Shaping a nanobody against a DUF4087 domain

The surface covered by the binder was a patch of strands and adjoining loops, where aromatic and aliphatic side chains lay among acidic and polar ones. It belonged to a DUF4087 domain-containing protein from Alphaproteobacteria.

Target sequence: MPGLSILFFLLASPLETRCGWLDNPSPANWWLTDRDGEWVLMLQGAHDRNGFIDAPWDTGAGDWVETNGSYGYGCGCFIGSVDPATGWATSVIRVQPLPLAQCRQDPALPPR

Starting nanobody: EVQLVESGGGLVQAGGSLRLSCVASGINSDLNFMAWYRQPPGNERDWVATIIKPLTTYADSVKGRFTVSRDNAKNTLYLQMNSLEPEDTATYYCWDLKRNIWGQGTLVTVSS

Co-folded model of the target and the binder:
């Protein structure tokens, strides 16, 4: 009995931490840019099925660059999972803001 | 520098159709993170549609009547507007979400 049940539990993408540029240039549009590309966290008008809306954000020293009123970008990580075929985060467990220097000093990221 | 130029607006009777174009020019332009907004006379800009990667979402008021598409060879984003209503009268703008760049707008007038 135990061996047959294991095959049906391998459905979820593994949890990982992805770090890079955290973009919110307009209401309800969020993505993270890391060395692999852009991962959509939230899209205006789409239902949130990945937990991003309710995910806790660590408090602390996240910096923010305003490019459109209070909207703009910062540096950060999210803990969750992604679907590489769609470019979407499939789960978001937590967001961790970081100082801008951490992204600016990362040669794998586009410069900002 | 990315520039966006909308065109295709005009006067149309209720029930009619128009196709708006948004031509992007400049180094490294892409159309993967774009939106359409509209500003009715005397009002604020309202969200119409967003395209992020392959997904497109629409405001409830236009869903089923408006369709976003793009032609990467022409670096052009389209808004096909069908079954137009007088409430669709507005200046329509395209917006590059990654670069925070707006087009100049194109006026659509729907008469009854």

All structures and binding outcomes here came from computation, not experiment. Residues were numbered sequentially along each chain, not by an antibody scheme. Each round made swaps in the working design, the best nanobody up to that point.

1. Swapping Thr57 to Asp in CDR2 and Leu97 to Ser in CDR3 gave a nanobody predicted to bind worse. Neither it nor the starting design could be placed reliably on the target, so contacts offered no explanation. Both swaps were dropped.

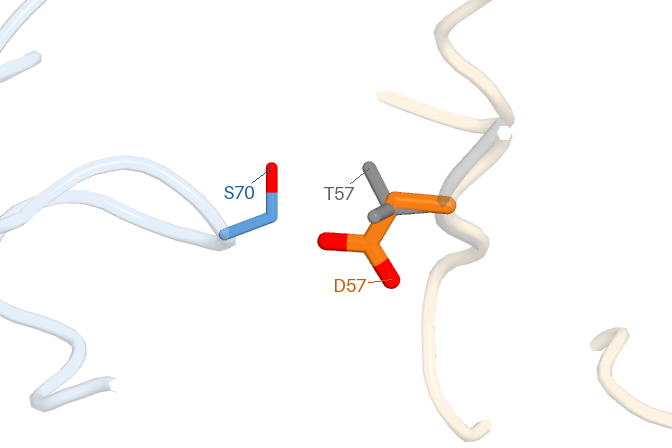
Thr57 to Asp near target Ser70, with the old binder laid onto the new pose (old side chain gray, new one orange, target residues blue). These views use one predicted model apiece and draw its polar contacts as dashes; the text follows the consensus of the predictions, so the two can differ.

2. Phe33 to Val in CDR1, with Lys53 to His in CDR2, came out behind in the prediction. The binding geometry remained too uncertain to suggest a cause, and the starting design stayed.

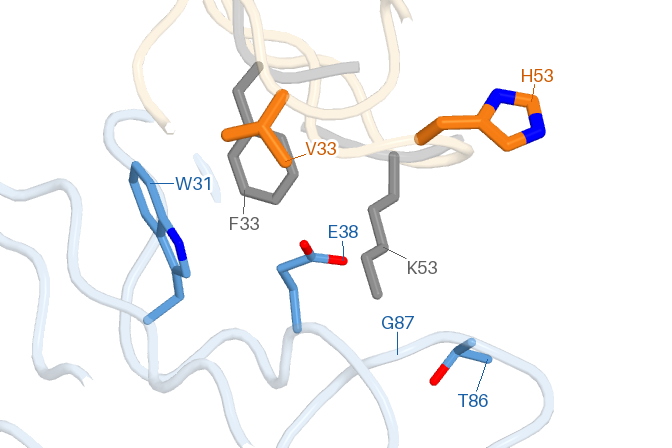
Phe33 to Val and Lys53 to His, with target Trp31, Glu38, Thr86 and Gly87.

3. With Phe33 to Ile and Leu97 to Phe, the nanobody was predicted to bind worse. Both positions remained hydrophobic, but no trustworthy pose showed how their new shapes fitted. Neither swap was kept.

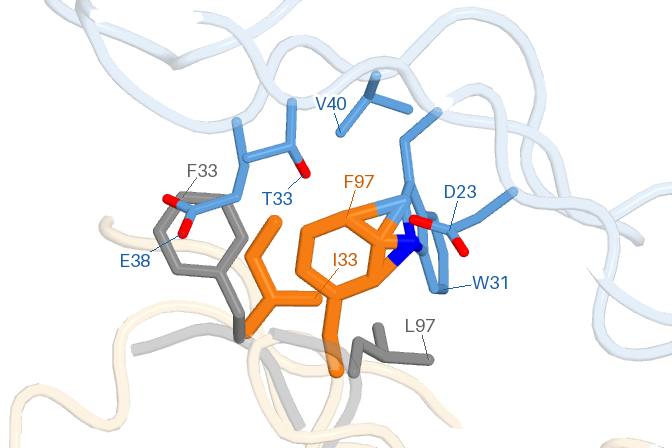
Phe33 to Ile and Leu97 to Phe near target Trp31, Glu38 and Val40, with the old binder laid onto the new pose.

4. Leu55 to Arg and Thr57 to Val, both in CDR2, came out far ahead in the prediction and entered the working design. A credible pose now emerged. Arg55 hydrogen-bonded to the backbone of target Glu38 and lay against Trp39, Thr86 and Gly87, while the binder's Val57 rested on target Trp88. Arginine can donate hydrogen bonds that leucine cannot, and valine replaces threonine's hydroxyl with a methyl suited to an aromatic face. Either or both may have helped.

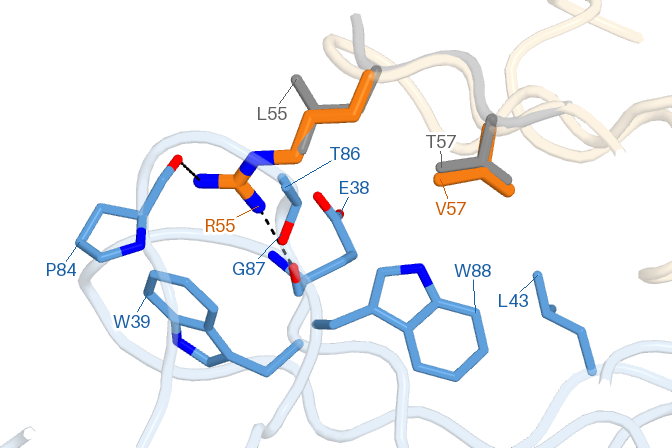
Leu55 to Arg and Thr57 to Val near target Glu38, Trp39 and Trp88, with the old binder laid onto the new pose.

5. Arg55 to Leu, paired with Asn100 to Lys in CDR3, was predicted to bind much worse and was discarded. The pose became uncertain again. Leucine could not supply arginine's hydrogen bond, and the long, charged lysine may have fitted poorly where Asn100 had touched target Ser26 and Asn68.

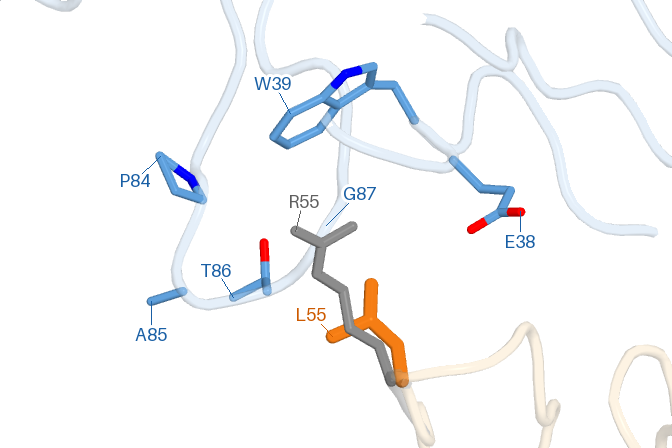
Arg55 to Leu near target Glu38, Trp39 and Thr86, with the variant laid onto the earlier pose.

6. Pro54 to Ala in CDR2 and Asn100 to Asp put the nanobody far ahead in the prediction, and both were carried forward. Asp100 stayed against target Ser26 and formed a hydrogen bond with Asn68, whose amide is a natural donor for a carboxylate. Pro54 had only grazed target Glu38, and Ala54 had no consistent partner, but neighboring Lys53 gained a salt bridge to that glutamate as binder Phe33 lost touch with it. Removing the rigid proline may have let the loop adjust, though its share of the gain was not isolated.

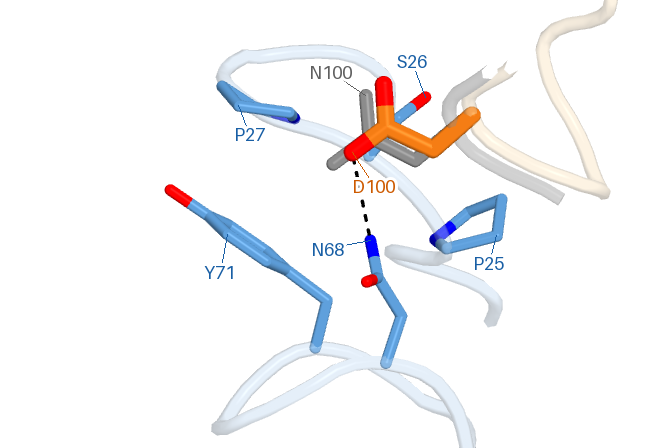
Asn100 to Asp, with target Ser26, Pro27, Asn68 and Tyr71.

7. After Ile52 to His in CDR2 and Arg55 to Gln, predicted binding was far worse, and the working design stood. The nanobody shifted. Where Ile52 had touched target Trp31 and Glu38, His52 met Val40 and Gly87 and hydrogen-bonded to the Thr86 backbone. The shorter Gln55 found no lasting contact, and framework Tyr37 lost its hold on target Gln44. The new contacts apparently failed to offset these losses.

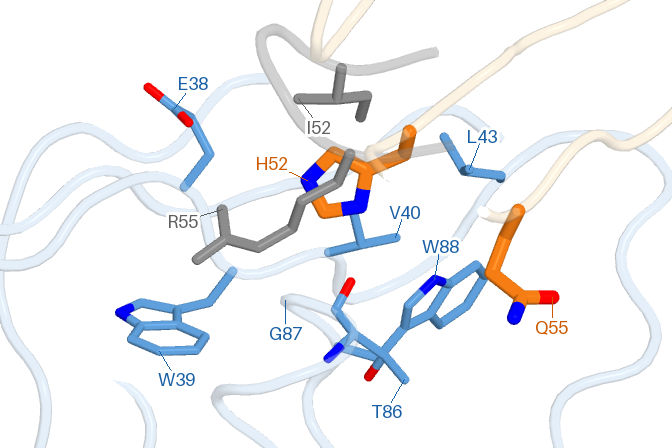
Ile52 to His and Arg55 to Gln, with target Glu38, Val40, Thr86 and Gly87.

8. Lys53 to Tyr, with Lys98 to Leu in CDR3, came out about level in the prediction and was not adopted. Tyr53 still touched target Glu38 but could not form the salt bridge. Leu98 traded target Trp31 for Pro25 and removed a positive charge from beside target Arg112. A lost attraction and a relieved repulsion may have roughly cancelled.

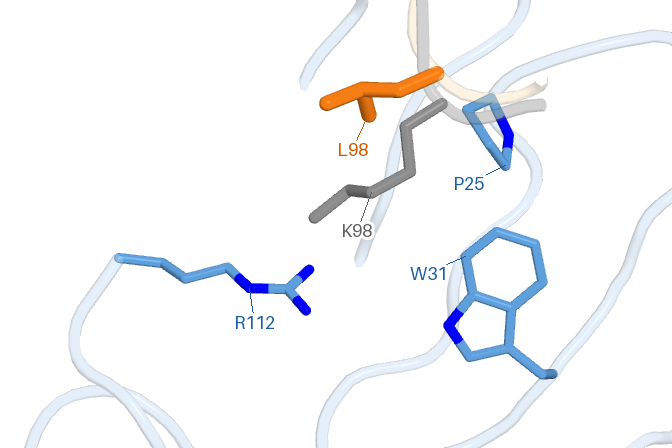
Lys98 to Leu, with target Pro25, Trp31 and Arg112.

9. The variant carrying Lys53 to Gly and Leu97 to Phe fell far behind in the prediction and was set aside. Phe97 preserved leucine's contacts with target Asn29 and Trp31, along with its backbone hydrogen bond to Ser26, although binder Trp95 parted from target Pro27. Glycine gave up the salt bridge to target Glu38 and, unlike tyrosine, nearly all contact with it, which plausibly contributed to the drop.

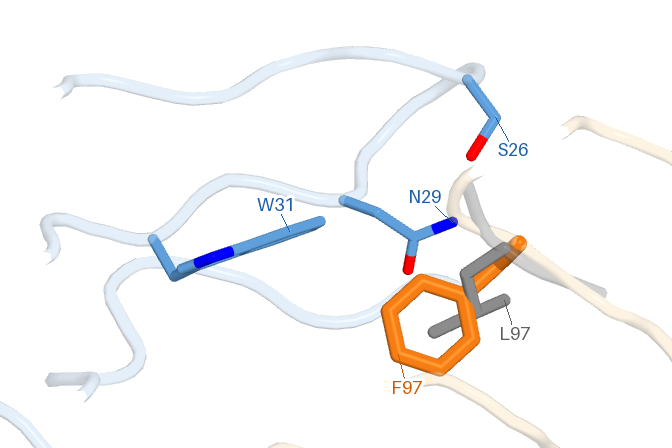
Leu97 to Phe, with target Ser26, Asn29 and Trp31.

10. Phe33 to Leu and Arg55 to Phe gave a design predicted to bind much worse, so neither stayed. Leu33 still met target Trp31. Phe55 exchanged arginine's hydrogen bond for nonpolar contact with target Val40, Leu43 and Trp88, and the pose moved. Binder Val57 and Trp95 left target Trp88 and Pro27 respectively, and Asp100 lost its hydrogen bond to target Asn68. The local hydrophobic gain seemed to come at a cost across the interface.

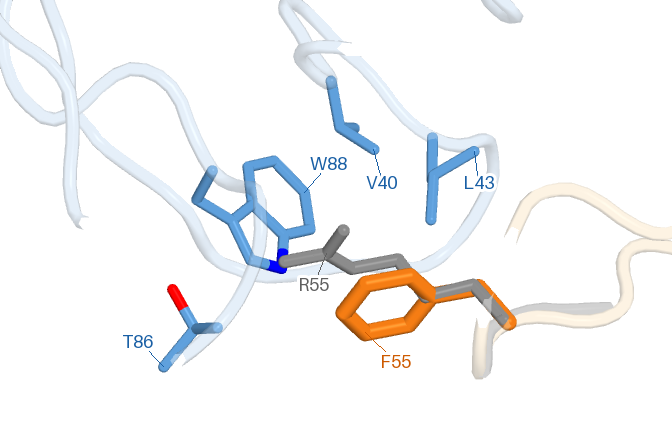
Arg55 to Phe near target Val40, Leu43 and Trp88, with the old binder laid onto the new pose.

11. Phe33 to Lys with Val57 to Tyr came out behind in the prediction and was not retained. Lys33 added a salt bridge to target Glu38. Tyr57 kept target Trp88, reached Leu43 and hydrogen-bonded to the Thr86 backbone. However, binder Ile52 lost target Trp31 and Glu38, and binder Tyr37 no longer leaned on target Gln44, suggesting that the added interactions disturbed existing packing.

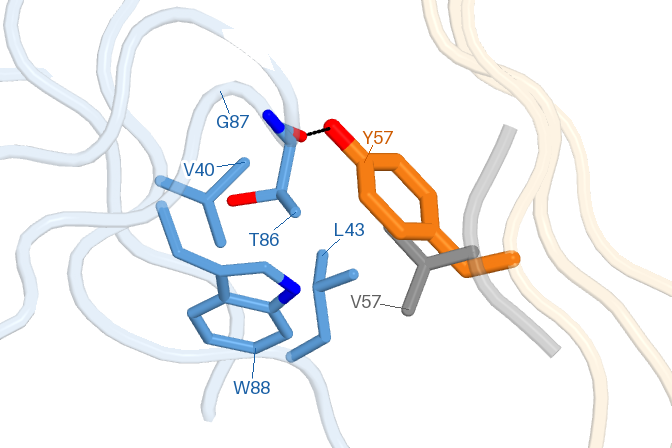
Val57 to Tyr, with target Leu43, Thr86 and Trp88.

12. For Leu97 to Tyr and Lys98 to Arg, the prediction was far worse binding, and both were dropped. Tyr97 kept target Trp31 but lost Asn29 and the backbone hydrogen bond to Ser26, while Arg98 left the like-charge pairing with target Arg112 unresolved. Binder Val57 and Trp95 also lost contacts. Since phenylalanine had preserved the local contacts at position 97, ring size alone seemed insufficient to explain their loss.

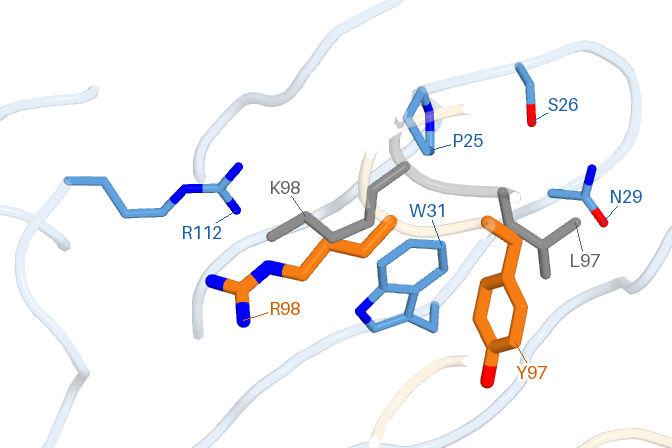
Leu97 to Tyr and Lys98 to Arg, with target Ser26, Asn29, Trp31 and Arg112.

13. With Ile52 to Ala and Lys53 to Arg, the nanobody was predicted to bind far better and became the working design. In a shifted pose, Ala52 gave up isoleucine's contacts with target Trp31 and Glu38, and its backbone hydrogen-bonded to Trp88. Arg53 kept the salt bridge to target Glu38, added a hydrogen bond to that residue's backbone and touched Gly87. Binder Phe33 gained target Glu38 and Val40, while binder Thr50 eased away from target Leu43. The smaller alanine may have let CDR2 settle where arginine's broad guanidinium group could do more.

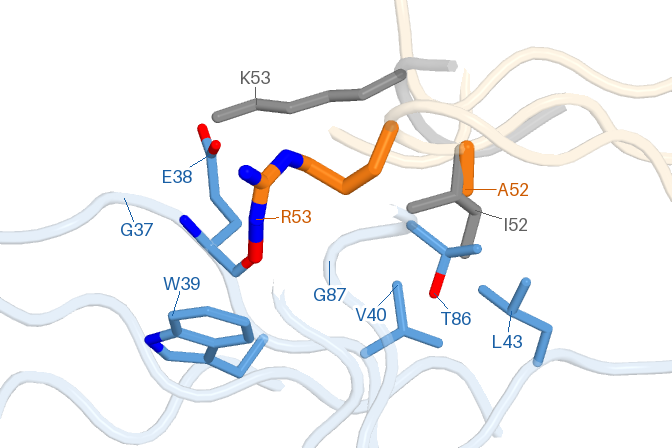
Ile52 to Ala and Lys53 to Arg near target Glu38, Val40 and Gly87, with the old binder laid onto the new pose.

14. Arg55 to Tyr and Leu97 to Asp landed far behind in the prediction and were rejected. In the working design, Arg55 now lay against target Trp88 and Leu97 against target Asn29, but the variant could not be placed with confidence. Partly burying a charge in leucine's place was one possible cost.

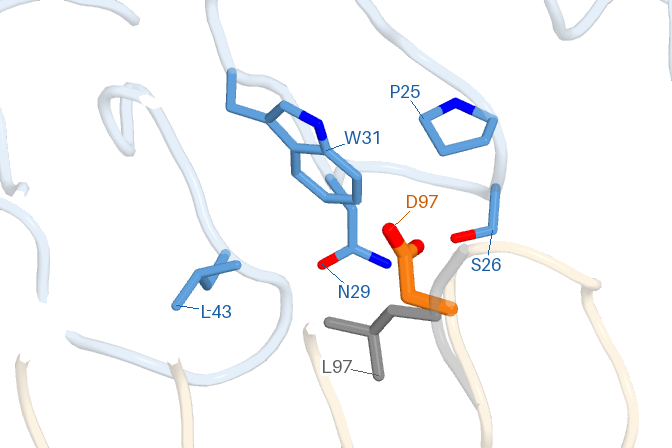
Leu97 to Asp near target Ser26, Asn29 and Trp31, with the variant laid onto the earlier pose.

15. Phe33 to His plus Leu97 to Ile was predicted to bind much worse, leaving the working design unchanged. Ile97 reproduced leucine's contacts. The smaller, more polar His33 held target Trp31 but lost Glu38 and Val40. Binder Arg53 also lost its salt bridge, and Trp95 its contact with target Pro27. The phenyl ring may have supported the arrangement around the glutamate, though isoleucine could have contributed to the drop.

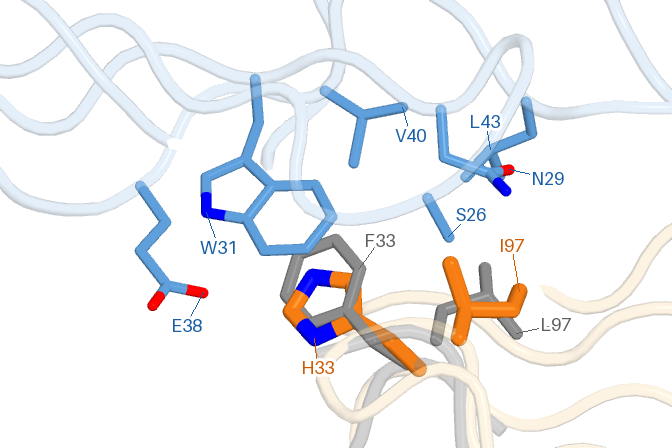
Phe33 to His and Leu97 to Ile, with target Asn29, Trp31, Glu38 and Val40.

16. Swapping Thr50 to Leu in CDR2 and Leu97 to Lys left the variant far behind in the prediction, and it was not kept. Thr50 had only brushed target Leu43 and Gln44, and no dependable pose remained after the swaps. Crowding at position 50 or charge at 97 might have been responsible, but there were no contacts to check.

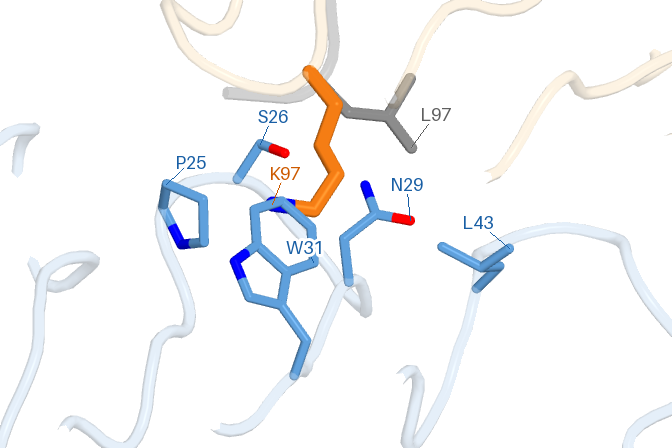
Leu97 to Lys near target Ser26, Asn29 and Trp31, with the variant laid onto the earlier pose.

The best design overall came from round 13 and carried Ile52 to Ala, Lys53 to Arg, Pro54 to Ala, Leu55 to Arg, Thr57 to Val and Asn100 to Asp. It was predicted to bind far better than the start, with a confidently modelled interface.

Final nanobody: EVQLVESGGGLVQAGGSLRLSCVASGINSDLNFMAWYRQPPGNERDWVATIARARTVYADSVKGRFTVSRDNAKNTLYLQMNSLEPEDTATYYCWDLKRDIWGQGTLVTVSS

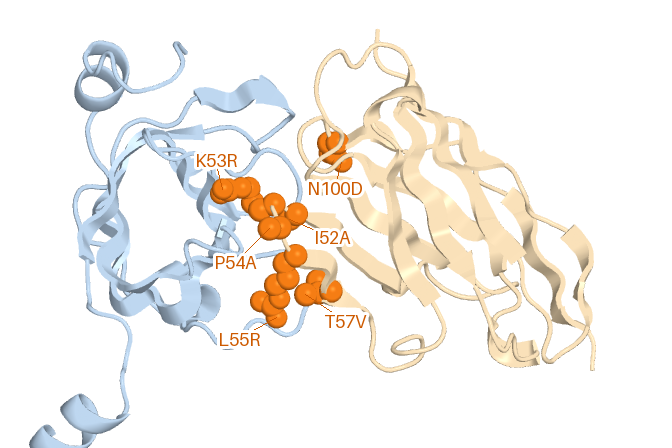
The whole final complex, with the target pale blue, the binder pale orange and the side chains that differ from the start as orange spheres.

In CDR2, the predictions favored small residues alternating with arginines. Ala52 and Ala54 used their backbones to hydrogen-bond to target Trp88 and Thr86 respectively, Arg53 paired with target Glu38, and Arg55 and the compact, nonpolar Val57 covered target Trp88. In CDR1 they favored the phenyl ring of Phe33 across target Trp31, Glu38 and Val40.

In CDR3, the preferred residues were the aliphatic Leu97 beside target Ser26 and Asn29, and a hydrogen-bond acceptor, Asp100, facing target Asn68. Binder Lys98 ended against target Trp31 with its own salt bridge to Glu38. The binder's aromatic residues completed the interface: Tyr37 at target Gln44, Trp47 at Gly45 and Ala46, and Trp95 at Ser26, Pro27 and Gln44.

The predictions went against every variant that replaced binder Phe33, Arg55 or Leu97, even when it added contacts, and charge at position 97 went with loss of a reliable pose. Because swaps came in pairs, these were patterns across variants, not proof about single residues. The favored binder met target Glu38 with positive charge and covered the nearby tryptophans without adding bulky rings to CDR2.